# Reading a nanobody interface on an Alteromonadaceae ferredoxin

The starting design is a 121-residue nanobody modelled against a ferredoxin from Alteromonadaceae.

Target: MKHKVKIEPAGLEFEAEEFDSILEAAEKAGIDFPYRCRQGVCTACVCINKNGGKVSYGDMPPVITPDEEEKGYTFCCIGHALSDLVLYHPNIEK

Starting nanobody: QVQLVESGGGLVQAGGSLRLSCAASGFTGRIIDMAWYRQAPGKEREWVAAINRELEFTRYADSVKGRFTISRDNAKNTVYLQMNSLKPEDTAVYYCNVMGRDRSGGIPEYWGQGTQVTVSA

A model of the two together, with the target as the first chain:
Amino acid sequence: MKHKVKIEPAGLEFEAEEFDSILEAAEKAGIDFPYRCRQGVCTACVCINKNGGKVSYGDMPPVITPDEEEKGYTFCCIGHALSDLVLYHPNIEK
Amino acid sequence: QVQLVESGGGLVQAGGSLRLSCAASGFTGRIIDMAWYRQAPGKEREWVAAINRELEFTRYADSVKGRFTISRDNAKNTVYLQMNSLKPEDTAVYYCNVMGRDRSGGIPEYWGQGTQVTVSA
Repeated sequence: MKHKVKIEPAGLEFEAEEFDSILEAAEKAGIDFPYRCRQGVCTACVCINKNGGKVSYGDMPPVITPDEEEKGYTFCCIGHALSDLVLYHPNIEK
Repeated sequence: QVQLVESGGGLVQAGGSLRLSCAASGFTGRIIDMAWYRQAPGKEREWVAAINRELEFTRYADSVKGRFTISRDNAKNTVYLQMNSLKPEDTAVYYCNVMGRDRSGGIPEYWGQGTQVTVSA
């Protein structure tokens, strides 16, 4: 199952299979996506989910407060797209 | 050339506090993420805390959560680590790490030289 991921403000788009993390999908598309840990514990891969799109972390959810979840903070290194997504990250460029 | 200048380390009694600073200079692109790591004698270097510069999103290792606070001053490209309720187990060399985007589109990481923190019982 493929979903479209759009990164704002740059306007980047790529496809993400549900079995790939968002980070893995970006790497397959040749996009330099920031990361450090790949484990959902640091800050480097975080984007803001702008569109109410669905992201699954499976059995390994990140530790996130209710306020952070409501703001849409999304760990792209372990999150999987389950719908089309619009993500905000000012430092991801083509 | 990028330079990271760390300061604030030292010797402190258990229960005490220290504040580390790391000033970044020489970047020609954007700083994305700033972090602190530490390495104790005989152990692997471990991540301590990080802050995403533009999103102001912070995270901490479990071993320091509630005791350490990372913050930044974007005007000075400086990251801080306020360390409270220090324990002998926090004894380590603390390293600043900065991730930035260069002009060619890469995302290099840069490391400081480290500053020693020693916590006596």

Numbering runs sequentially along each chain, without an antibody scheme. CDR2 lies across the target's V41–V46 stretch and reaches Y73 and F75. CDR1 meets target P90 and N91, CDR3 covers target D32–P34, and both converge on target R36.

All structures and outcomes here are computed, with no binding measurements behind them. Each mutant carries swaps in the nanobody and is compared with the running best, initially the starting design.

## CDR2 and CDR1 against the target loops

The first swap, E54N, replaces a CDR2 glutamate resting against target P90. The mutant comes out behind in the prediction. It has no reliable pose, so the cause stays open.

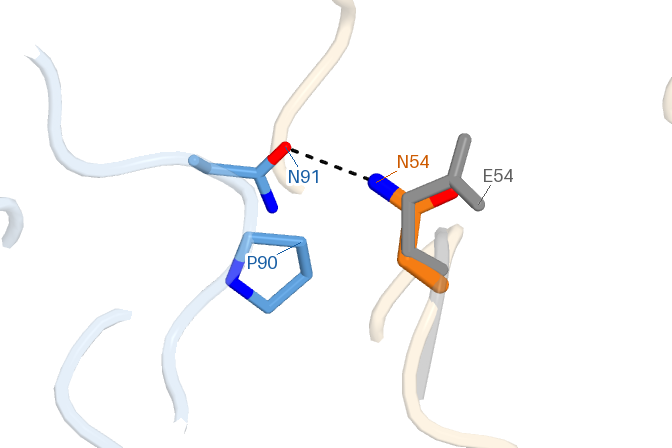
E54N beside target P90 and N91, with the old side chain gray, the new one orange and target residues blue. Throughout, dashed lines are the polar contacts of just the one model drawn; the text goes by what most predictions agree on, which may be fewer bonds.

N52H changes a CDR2 asparagine that hydrogen-bonds to the backbone of target T43. Predicted affinity decreases. The placement is uncertain, but a rigid imidazole may fit poorly here.

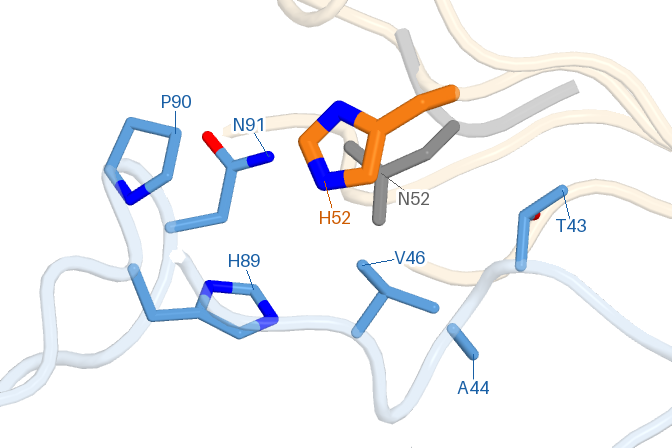
N52H near target T43, A44 and V46.

I31V/D33H alters CDR1, where I31 grazes target N91 and D33 forms a salt bridge with target R36 and a hydrogen bond to T43. This mutant is expected to be a far weaker binder. Losing the charge opposite R36 is a plausible cause, though no dependable pose emerges and the swaps are not separated.

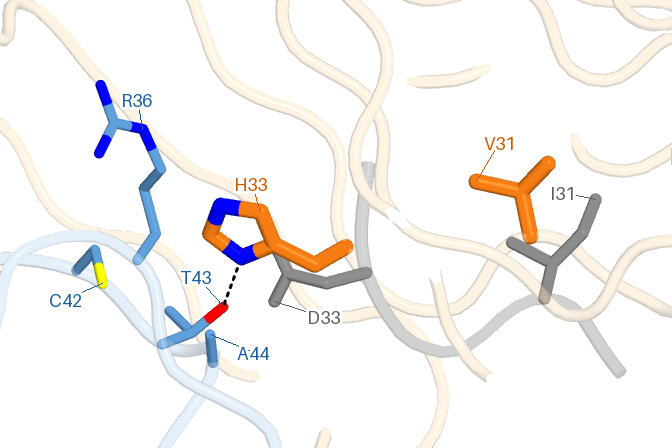
I31V/D33H, with target R36, T43 and A44.

## CDR3 and the charged contacts

I51A/R101M pairs a CDR2 residue that only brushes target T43 with a CDR3 arginine that hydrogen-bonds to the backbones of target D32 and N91. It is predicted to bind more weakly. M101 lies against target I92 and E93 but cannot make those bonds. That may be the cost, although A51 could also unsettle CDR2.

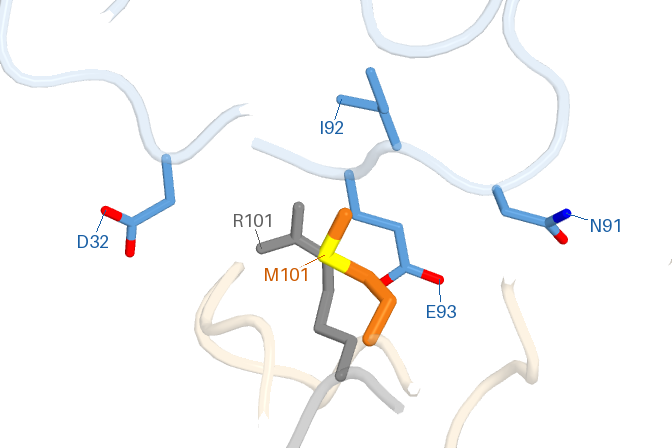
R101M among target D32, N91, I92 and E93.

I107M replaces the CDR3 side chain covering target D32, F33 and P34. Predicted affinity falls, and the model cannot place the mutant with confidence. A branched side chain may suit this patch better than flexible methionine.

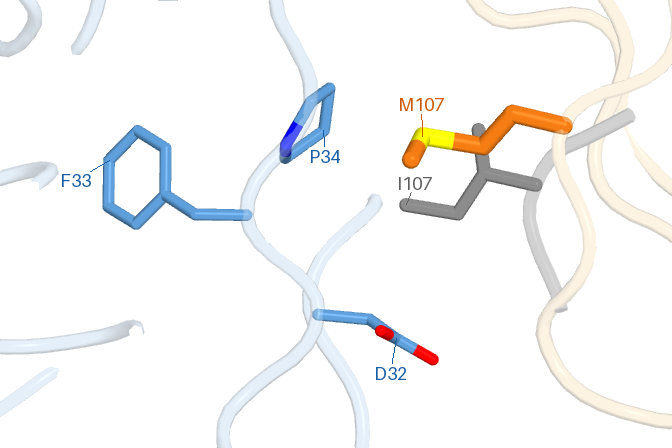
I107M at target D32, F33 and P34.

N52S/N97R changes two hydrogen-bonding residues: N52 to the target T43 backbone, and N97 to target R36. The pair comes out far behind in the prediction, with no trustworthy pose. Repulsion between arginines is a reasonable suspect, but S52 may contribute.

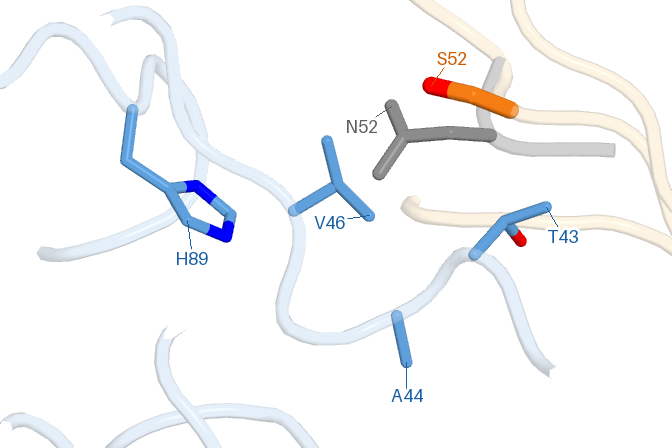
N52S near target T43, A44 and V46.

R59N shortens a CDR2 arginine that runs along target V41–T43, bonds to the V63 backbone and pairs with E68. A weaker binder is expected. The pose is unresolved, but asparagine presumably lacks the reach and charge for those jobs.

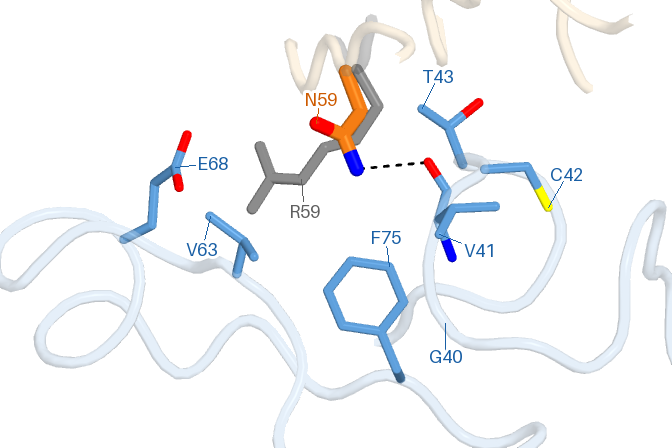
R59N with target V41–T43, V63 and E68.

## Around target T43 and R36

E56D trims a CDR2 residue with no persistent target contact. Predicted affinity increases, and this mutant becomes the running best. D56 makes no lasting contact either, and R101 loses its bond to target D32, so the contacts do not explain the gain.

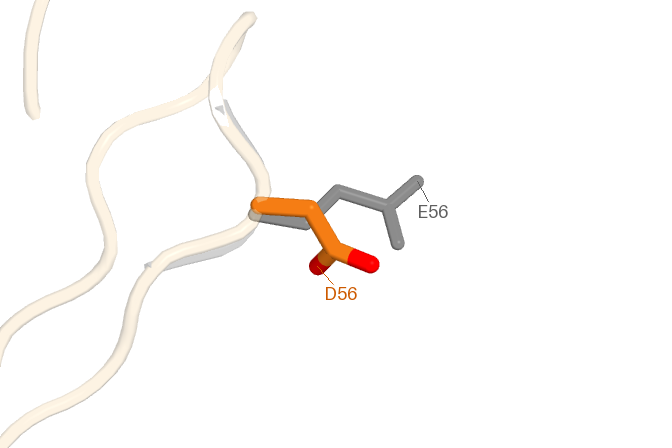
E56D, with no target residue close enough to draw.

F57I/N97Y replaces the CDR2 ring nestled among target T43, V46, E68, Y73 and F75, along with the asparagine bonded to target R36. The mutant is predicted to bind much more weakly. I57 keeps the same neighbours, while Y97 leans on R36 without the hydrogen bond, and D33 loses its backbone bond to R36. Crowding around that arginine is a possible reason.

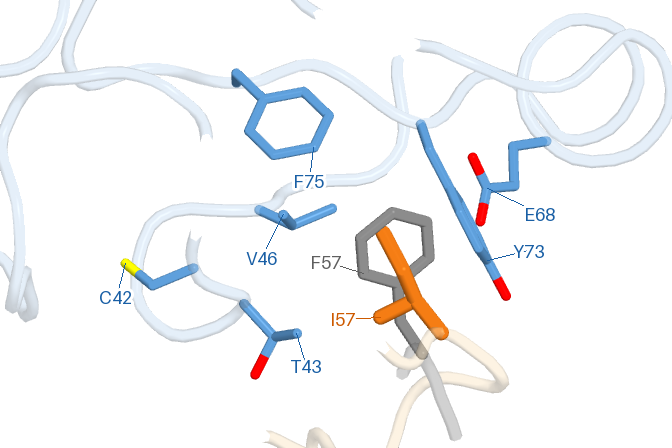
F57I among target T43, V46, E68, Y73 and F75.

In N52L/M99I, the outgoing N52 bonds to the target T43 backbone, while M99 in CDR3 touches target P34, R36 and A44. This one comes out ahead in the prediction, and both swaps join E56D in the running best. L52 sits against target T43 and V46, I99 retains only R36, and binder R30 gains a salt bridge to target E93. Nonpolar contact at 52 may outweigh the lost bond, but neither swap can be credited alone.

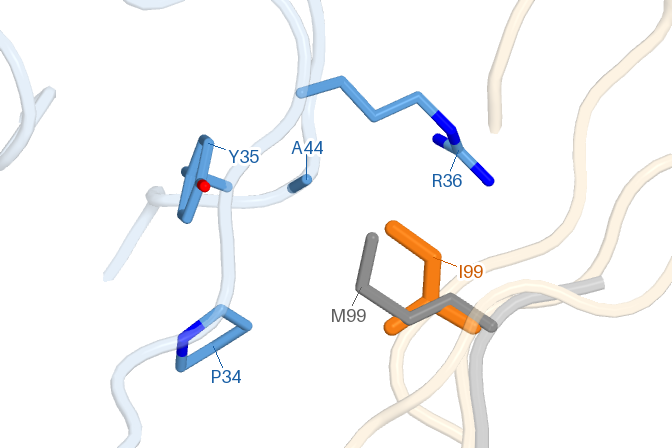
M99I beside target P34, Y35, R36 and A44.

L52I rearranges the leucine lying against target T43 and V46. Predicted affinity drops. Isoleucine touches the same residues, but binder R30 loses target E93 and binder I32 loses target H89. Branching nearer the backbone may shift the fit, suggesting that shape matters as well as hydrophobicity.

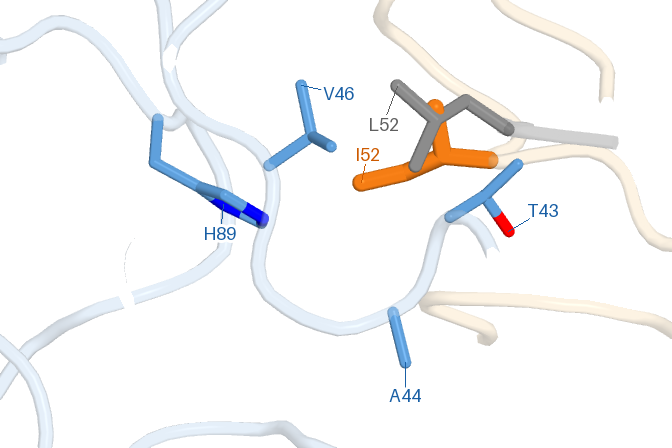
L52I near target T43, V46 and H89.

M34H/I99E changes two residues near target R36, which M34 in CDR1 skims and I99 rests against. The result is expected to be a weaker binder. H34 stays marginal, and E99 makes only glancing contacts, with no salt bridge. Burying an unpaired charge could be costly, as could disturbing the fold at 34.

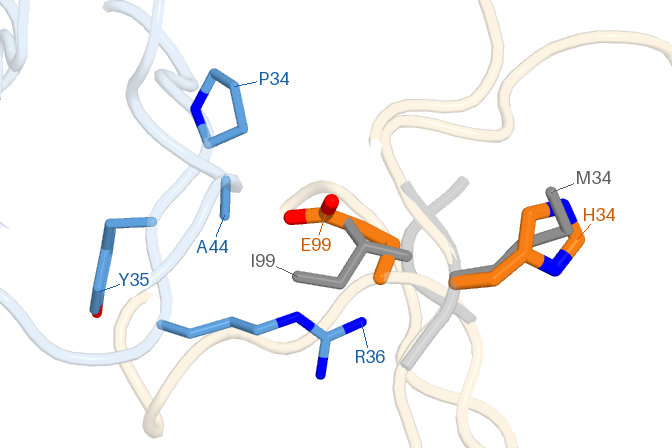
M34H/I99E, with target P34, Y35, R36 and A44.

## The Y73 face and the P90 loop

E54N/F57I combines two earlier swaps. E54 now touches target P90 and N91, while F57 occupies its site by target Y73 and F75. Predicted affinity is about unchanged, and the running best stays. N54 hydrogen-bonds to target N91, and I57 loses F75. New binder backbone bonds to N91 may compensate. Both swaps are apparently tolerable in this setting, which points toward N97Y as the larger problem in F57I/N97Y.

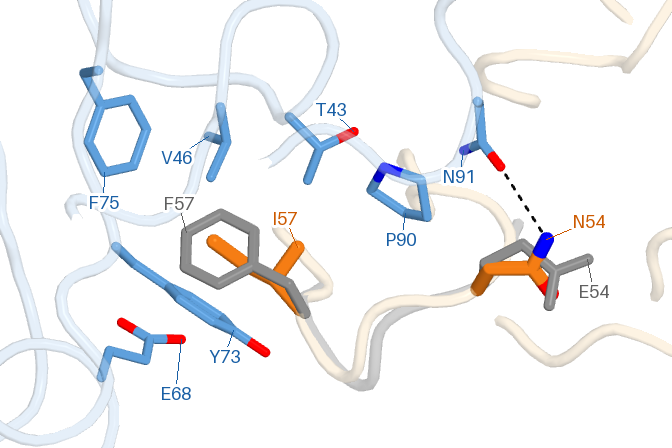
E54N/F57I, with target V46, Y73, F75, P90 and N91.

R30G/F57N removes the CDR1 arginine that engages target P90, N91 and E93, and puts an amide in place of the ring by target V46, Y73 and F75. Predicted affinity decreases sharply. G30 makes no sustained contact, and N57 bonds to target E68 but gives up V46 and F75. Losing a salt bridge and nonpolar cover together probably explains it, in unknown shares.

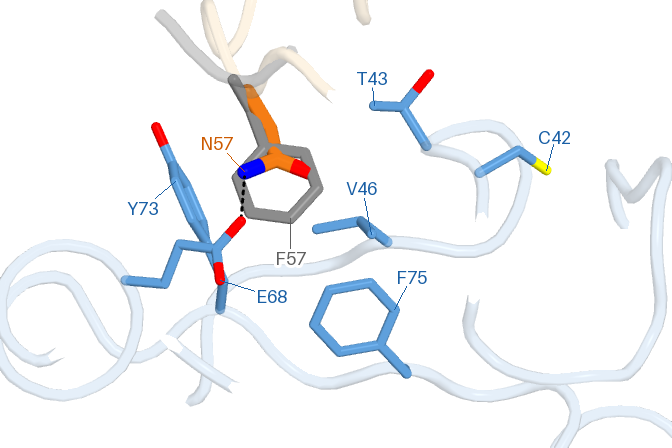
F57N among target T43, V46, E68, Y73 and F75.

I32F/F57L enlarges the CDR1 residue against target P34, H89 and N91 while shrinking the ring that reaches target F75. The mutant comes out behind in the prediction. F32 keeps those partners, L57 loses F75, and binder R30 parts from target N91 and E93. The bulk at 32 may displace R30, though the swaps' effects cannot be disentangled.

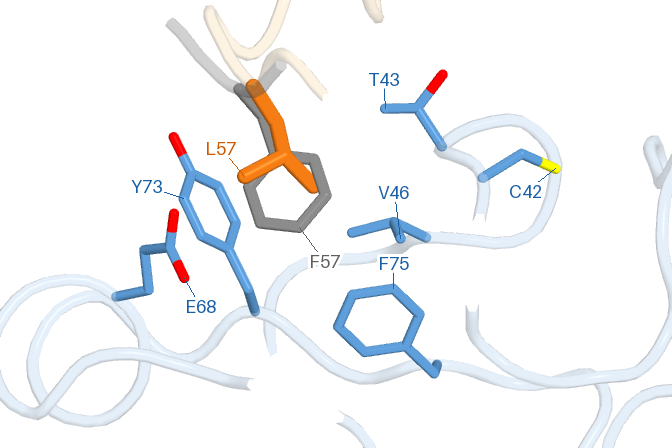
F57L near target V46, Y73 and F75.

L55F/G105E changes a CDR2 leucine touching target I48, Y73 and P90, plus a CDR3 glycine that just reaches target D32. It is predicted to bind more tightly and becomes the running best. F55 keeps those partners and adds target Y88 and H89, while E105 has no stable contact. Binder G106 gains a backbone bond to target D32, although R101 loses target E93. A ring filling an aromatic-lined site is an appealing explanation, but E105 could help indirectly.

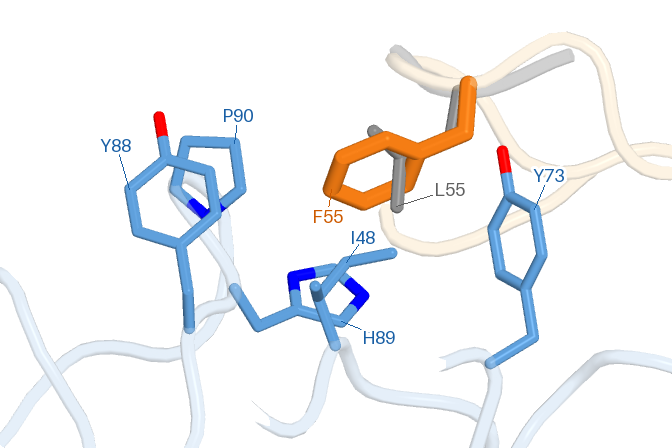
L55F among target I48, Y73, Y88, H89 and P90.

## The interface as a whole

The best design carries N52L/L55F/E56D/M99I/G105E. It is predicted to bind far more tightly than the start, with moderate confidence in the modelled interface.

Final nanobody: QVQLVESGGGLVQAGGSLRLSCAASGFTGRIIDMAWYRQAPGKEREWVAAILREFDFTRYADSVKGRFTISRDNAKNTVYLQMNSLKPEDTAVYYCNVIGRDRSEGIPEYWGQGTQVTVSA

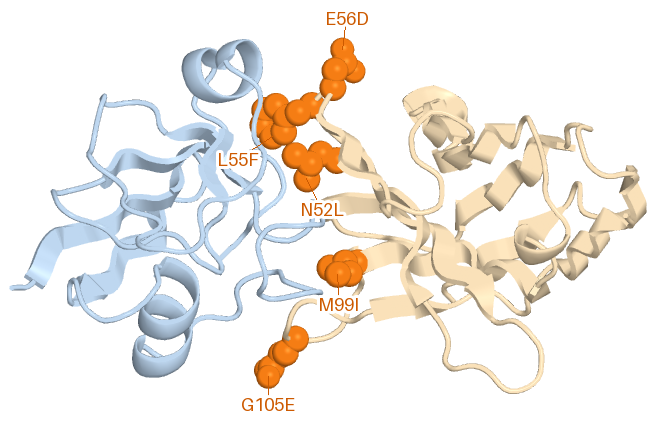
The final complex, with the target pale blue, the nanobody pale orange and the changed side chains as orange spheres.

The predictions favor a nonpolar CDR2 face: leucine at 52 against target T43 and V46, phenylalanine at 55 among target I48, Y73 and Y88, and a hydrophobic residue at 57, where phenylalanine reaches target F75. Isoleucines at binder 32 and 107 cover target P34.

Around that face, they favor complementary polar groups. Target R36 takes salt bridges from binder D33 and E109 and a hydrogen bond from N97, with I99 alongside. Binder R59 pairs with target E68, R30 pairs with target E93, and R101 bonds to the target backbone. Aspartate is preferred at 56, for no evident reason.

The predictions argue against histidine or isoleucine at 52, methionine at 107 and asparagine at 59. On the less direct evidence of paired swaps, also avoid bulky or positive residues at 97, glutamate at 99, a ring at 32, a polar residue at 57, and removing the charge at 30, 33 or 101.